# Mutational analysis of a minibinder against a molybdate-binding protein

The target is the molybdate ABC transporter substrate-binding protein from Pseudomonadota.

Target sequence: MRPWLALCLTLLALPLRAETVTVAAAANLKFALEQIATDFEHSSGHKLRLSFGSSGNFATQLSHGAPFELFLSADEAYVLRLRQQGITDNDGVVYAYGRLALVAAKDSPLQLDDNLDGLKQLLTSGQLQRFAIANPELAPYGERARTLLEQKGLWQALQPKLVLGENVSQAAQFALGGSAQGGIVALSLSQAPAFKQRARVLALPLSSHAPLAQRMVLLPGAGRGAQAFYAYLQSEPARSTFADFGFALPEQP

Starting binder sequence: KKWKALKGDLSDLLNMSLEEIKEKFSDEYYIEESYIPFDGKDKLFIFLIHKENNESYTFYKEI

In silico complex, binder last:
Amino acid sequence: MRPWLALCLTLLALPLRAETVTVAAAANLKFALEQIATDFEHSSGHKLRLSFGSSGNFATQLSHGAPFELFLSADEAYVLRLRQQGITDNDGVVYAYGRLALVAAKDSPLQLDDNLDGLKQLLTSGQLQRFAIANPELAPYGERARTLLEQKGLWQALQPKLVLGENVSQAAQFALGGSAQGGIVALSLSQAPAFKQRARVLALPLSSHAPLAQRMVLLPGAGRGAQAFYAYLQSEPARSTFADFGFALPEQP
Amino acid sequence: KKWKALKGDLSDLLNMSLEEIKEKFSDEYYIEESYIPFDGKDKLFIFLIHKENNESYTFYKEI
């Protein structure tokens, strides 16, 4: 047998190395994306490692060399800024539109309503101890919550009572904590069965905030698994799961 | 386990514990930690971002 032919057969027989696809994902995606990822891993055979946090923190980490392959931002502005900085070589795509929810533990005295009148009542009566939002400087859902509170004339009086989560998932936990009467968080987090068992949830009107256009982007050098997951996130099964968790969907091309 | 450099050259930290790094550098740097899969395994990453000039260093180590 020629040495060259044996070498070619040896190279063809080399096992493919298992790779973990590394994903930076906005915290509001926790439950929807875990379900989508489970379905994708089952159908594709790829493995995913999802890191959840604030989109602002991930954008900062990516600008400083964090080795994520795929970024799912809660606000497209972070993706487009990374593009302007030359960190990515493409604009990515909007995969979903997010929505705010007003939430409270089942035994909270907070009345849930679209105009935040129940919150105003607790605040003016002196009965509000704590109210949870994500940090407006780091998390898109926190910024939208601040803007809504400003529009309702509640922001300044509420500031001494705020409990800030580092991301919206932490804010959702704080909103149901014993000292808090509620919070404004992501509708997607509040749609999880375990959350609904502990909480009352009101989806706030879409008119309550500027659109949360959630955009994703592949980082330079993303492997085949990341490219496959990026495509899968745009598939009908993934879109159906986003809708089940209260996201609105972008138009299909 | 020793830190490995992914970005930048700050050789003084390579033999420090995470707590020593925080004590020495947190006055001048924002220090962020993350568990990120890299090179087939989960690693602990740290990002040191200089507060005044945004110069940055990225290191990781085996867990």

All structures and effects on binding described here are computational predictions, not laboratory measurements.

## Binder strands 1 and 4 and target H64

The first candidate carries the binder mutations L6->F and T58->I. Predicted binding is greatly improved, and this design becomes the baseline. The starting design has no reliable placement on the target, whereas F6 now rests against target P67 and I58 against target H64. Nonpolar contact with these two rings plausibly anchors the binder, although the two contributions cannot be separated.

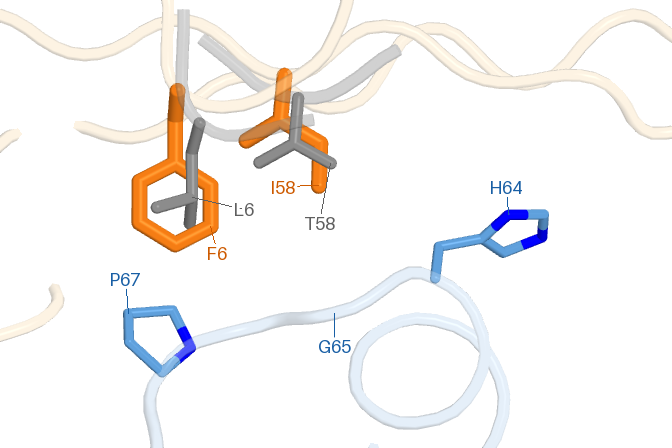
L6->F and T58->I near target H64, G65 and P67, with old side chains in gray, new ones in orange and target residues in blue. Dashes in these pictures mark polar contacts in a single prediction; some don't hold up in repeat predictions, and the text doesn't count them.

N54->M, in strand 4, scores far below the baseline. N54 only grazes target H64, yet with methionine the binder has no dependable placement. So marginal a contact does not explain the loss.

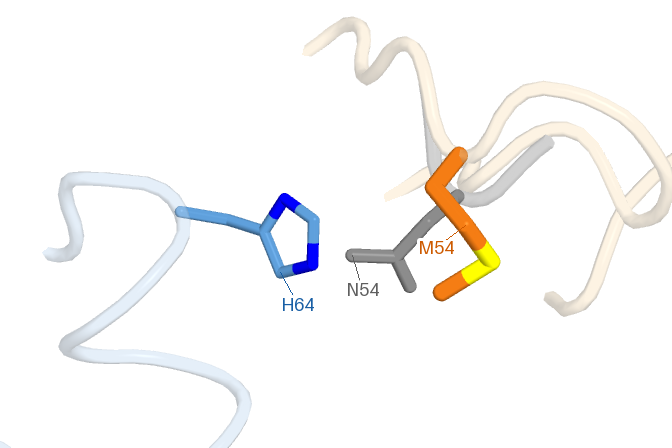
N54->M beside target H64.

The next candidate combines Y35->E, K51->R and S56->P and is expected to be a much weaker binder. In the baseline, the Y35 backbone hydrogen-bonds to target S51, S56 hydrogen-bonds to target H64, and K51 has no stable partner. Proline lacks serine's hydroxyl, but any of the mutations could underlie the uncertain docking that results.

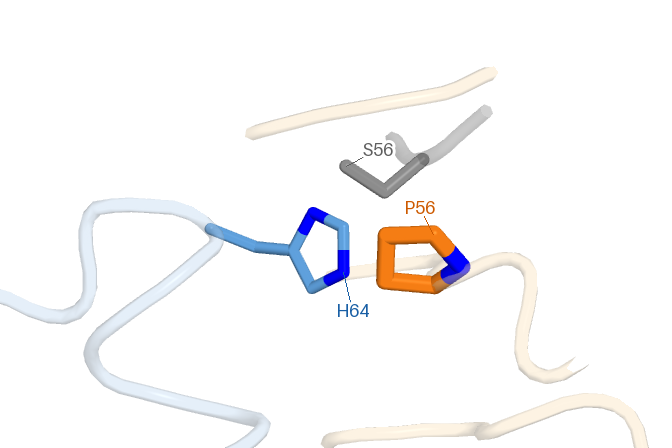
S56->P beside target H64.

## Binder strand 2 and its neighbors

Together, I36->R and F38->A are predicted to destabilize the complex severely. Both original residues lie against target P67, and I36 also meets target F68. Bringing a charge to this hydrophobic patch while removing an aromatic ring probably explains why no clear binding mode remains.

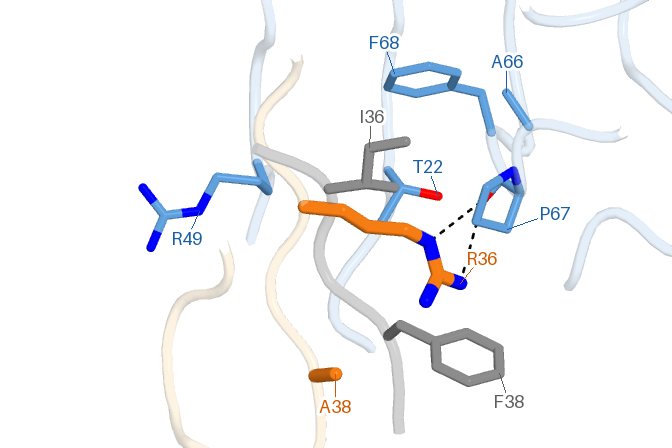
I36->R and F38->A with target T22, P67 and F68.

With K7->H, I36->L and K51->R, predicted binding is improved, and all three are carried forward. H7 stacks against target H64 and hydrogen-bonds to it, where K7 bonded only to its backbone. L36 keeps the contacts with target P67 and F68 and adds T22, while R51, in a loop, forms a salt bridge with target E166.

The binder also shifts. Its Y30 gains a hydrogen bond to target N135 and contact with L138, and its F6 moves from target P67 to G65. Binder Y35 and P37 lose their respective contacts with target S51 and R49. The gain cannot be assigned to any single mutation.

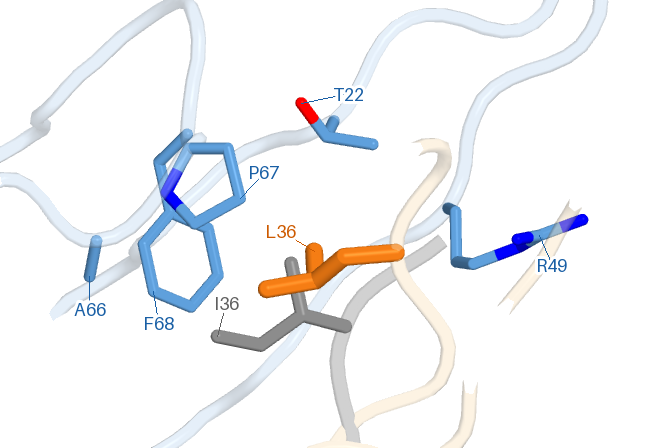
I36->L with target T22, P67 and F68.

A candidate bearing F6->W, Y30->R and D42->I is far inferior by the score. It has no well-defined placement, and each replaced residue had a partner: F6 touched target G65, Y30 engaged target N135, L138 and E166, and D42 formed a salt bridge with target R49. Isoleucine cannot keep that charge pair, which is one of several possible causes.

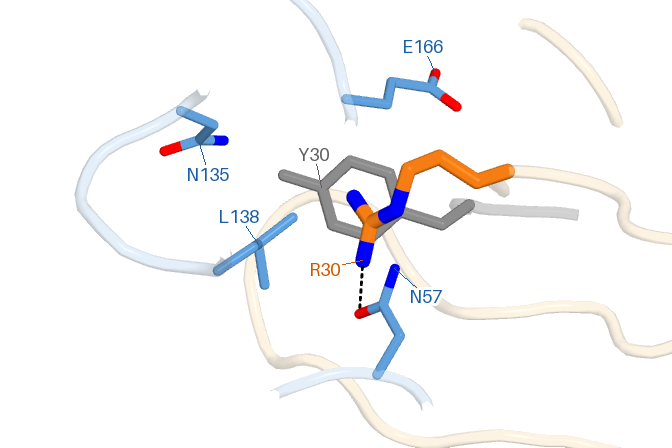
Y30->R with target N135, L138 and E166.

Introducing Y30->A, S34->V and F45->V sharply reduces predicted binding. The mutations remove the Y30 ring, the S34 hydroxyl at a position that hydrogen-bonds to target S51, and the F45 ring that covers target P67. The smaller nonpolar surface and missing hydroxyls may together account for the unresolved docking.

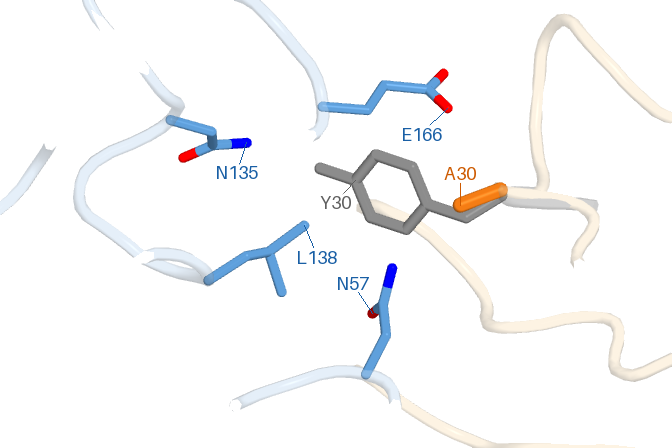
Y30->A, overlaid on the baseline pose, with target N135, L138 and E166.

## The target helix from N57 to H64

S56->P alone, in strand 4, scores above the baseline and is retained. Serine's hydrogen bond to target H64 gives way to proline packing against both T60 and H64, and binder H7 also loses its hydrogen bond to H64. The fit of the compact ring against the helix appears to outweigh both bonds. The earlier loss involving this proline therefore probably reflects its companion mutations or the different baseline.

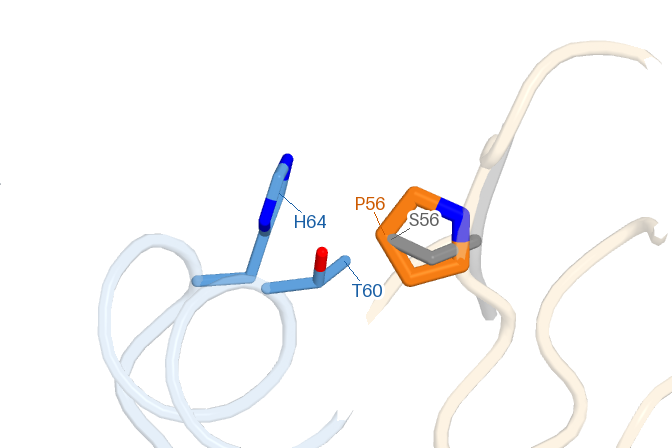
S56->P with target T60 and H64.

The combination Y30->K, E32->Q and F47->Y is expected to bind far more weakly. In the baseline, E32 hydrogen-bonds to target N57 and Q61, and F47 sits against target Q61 and A66. Neutralizing the acid or adding a hydroxyl to a packed ring could be costly, but Y30 is lost too, so the reason the binder no longer docks convincingly is unclear.

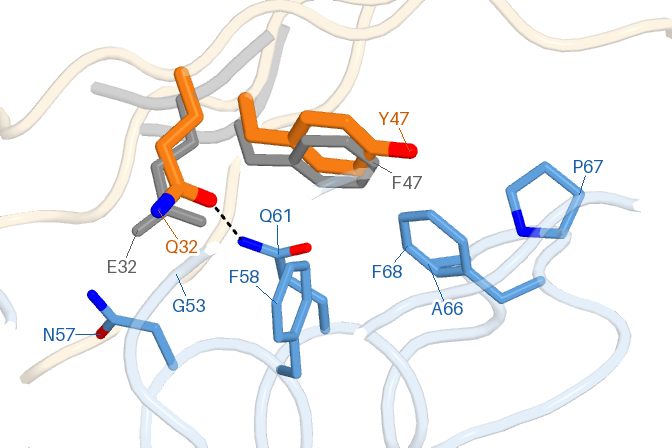
F47->Y and E32->Q with target N57, Q61 and A66.

## The target strands and the adjoining loop

For Y35->E, D42->E and N54->R, predicted binding is essentially unchanged, and the baseline stands. E35 lies against target R49 as tyrosine did, and E42 preserves the salt bridge to it. R54 hydrogen-bonds to target N57 and T60, whereas N54 only brushed T60 and L138. The added bonds bring no net benefit, perhaps because exposed polar groups are already well satisfied by water.

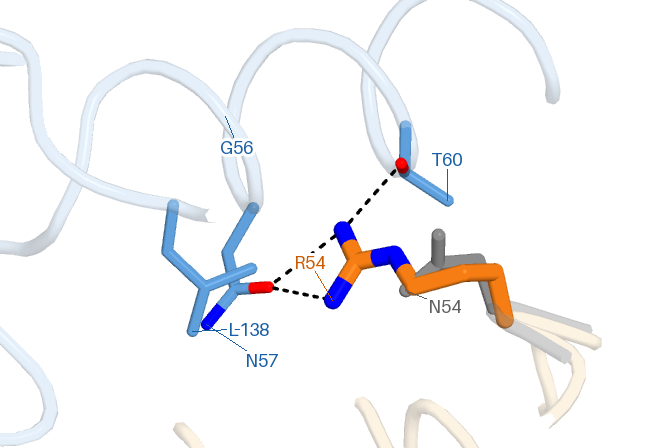
N54->R with target N57, T60 and L138.

The candidate with Y30->H, P37->Y and D42->Q scores far below the baseline. Histidine offers a smaller ring to target L138 and E166, a bulky tyrosine replaces the proline against target T22, and glutamine lacks the charge that pairs with target R49. Each change could contribute to the absence of a credible bound arrangement.

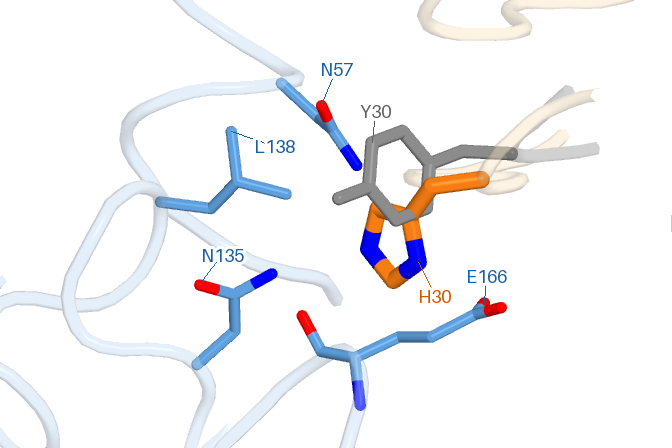
Y30->H, overlaid on the baseline pose, with target N135, L138 and E166.

L36->Y, F47->S and N54->Y are jointly predicted to destabilize the complex greatly. Tyrosine may be too large for the space L36 fills among target T22, P67 and F68, and serine cannot reproduce the F47 packing against target Q61 and A66. Position 54, previously a marginal contact, also gains bulk. No reliable structure emerges to distinguish these explanations.

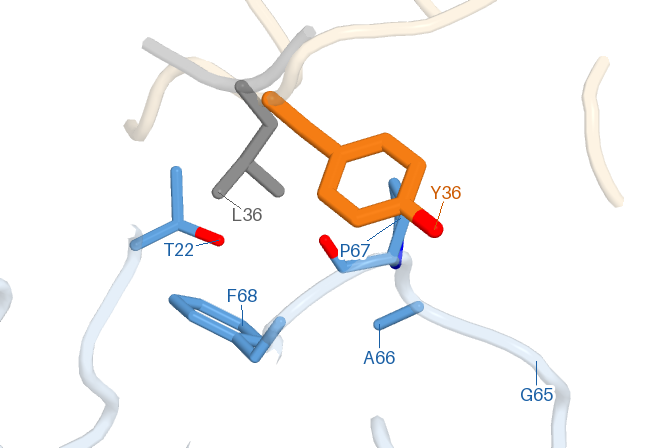
L36->Y, overlaid on the baseline pose, with target T22, P67 and F68.

Pairing Y35->E with F38->Y leaves predicted binding about the same, and neither is kept. E35 maintains contact with target R49 and makes a backbone hydrogen bond to it, an interaction that needs no particular side chain. Position 38 has no persistent target contact with either ring, which fits its tolerance of the change.

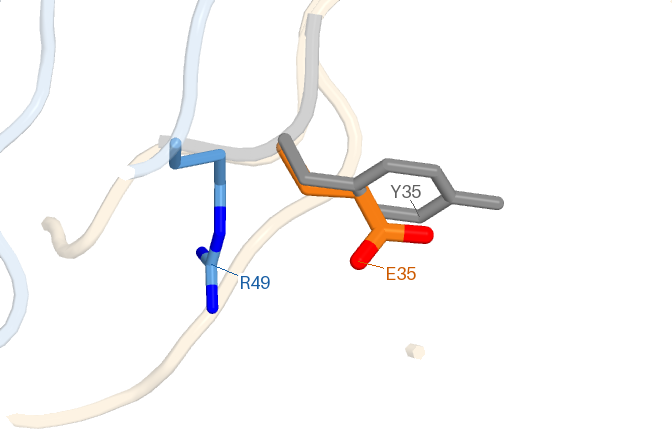
Y35->E beside target R49.

## Around target Q61, L138 and E166

A candidate with E32->D, N54->M and K61->R is superior by the score and becomes the baseline. The shorter D32 keeps the hydrogen bond to target Q61 but not that to N57. M54 settles against target L138, which asparagine scarcely reached, and binder position 61 still has no lasting contact.

Hydrophobic contact between methionine and leucine is a plausible source of the gain, but it is not isolated here. N54->M alone was strongly unfavorable earlier, when the residue lay near target H64, so its value may depend on the shifted pose or the accompanying mutations.

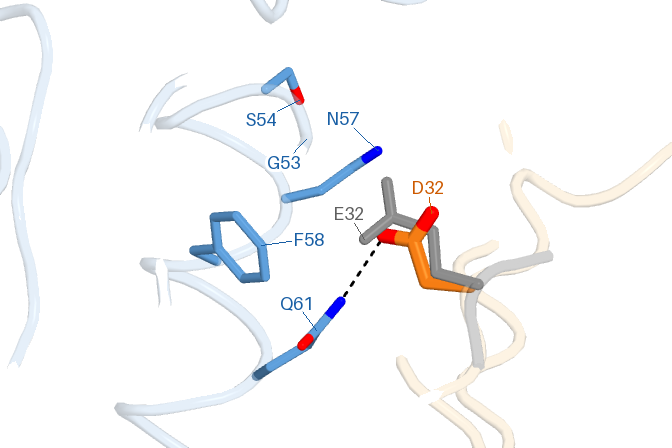
E32->D with target N57 and Q61.

R51->G, in the binder loop, reduces predicted binding and is not adopted. The salt bridge to target E166 disappears, as does the contact between binder M54 and target L138. New contacts from binder I49 to target Q61 and from binder E55 to target H64 do not compensate. The charge pair probably matters, although glycine may also loosen the loop.

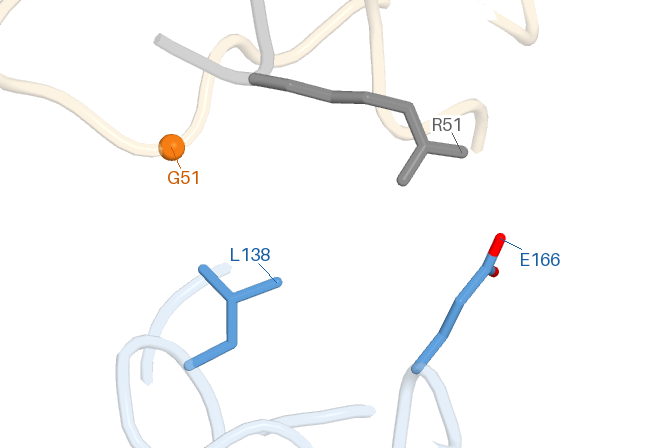
R51->G with target L138 and E166.

## The complete interface

The best design is the baseline established by E32->D, N54->M and K61->R, which also carries L6->F, K7->H, I36->L, K51->R, S56->P and T58->I. It scores far above the starting design, and its interface is predicted with confidence.

Final binder sequence: KKWKAFHGDLSDLLNMSLEEIKEKFSDEYYIDESYLPFDGKDKLFIFLIHRENMEPYIFYREI

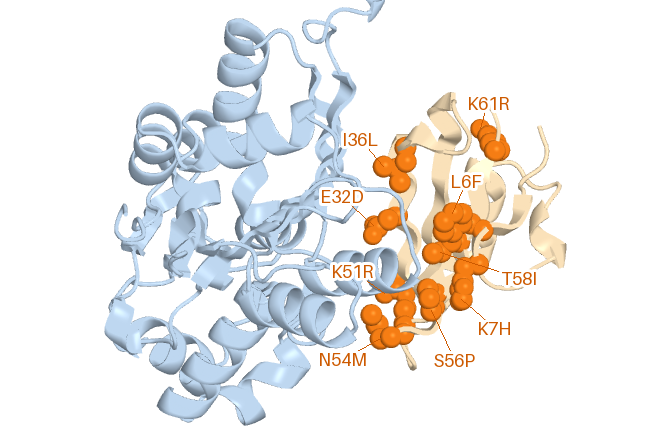
The final complex, with the target in pale blue, the binder in pale orange and side chains that differ from the start as orange spheres.

The predictions favor a binder sheet that covers the target's G65–F68 loop and the preceding helix with largely nonpolar side chains. On the binder, this means an aliphatic L36 against target T22, P67 and F68, with aromatic F6, F45 and F47 against target G65, P67 and A66, respectively. Binder I49, P56 and H7 follow the target helix along N57, T60 and H64, and M54 reaches target L138.

Around this center, the models favor complementary charges: an arginine at binder position 51 for target E166, and an acid at position 42 for target R49. Binder D32 and S34 supply hydrogen bonds to target Q61 and S51, while Y30 combines a hydrogen bond to target N135 with packing against L138 and E166. Binder positions 35 and 38 tolerate glutamate and tyrosine, respectively, in the shifted pose.

The predictions disfavor glycine at position 51. They also argue against replacing Y30, F45 or F47, removing the charge at 42, or placing a charged or bulky aromatic residue at 36, although that evidence comes entirely from combined mutations. Additional hydrogen bonds do not necessarily improve predicted binding, and well-fitted packing can be worth the loss of one.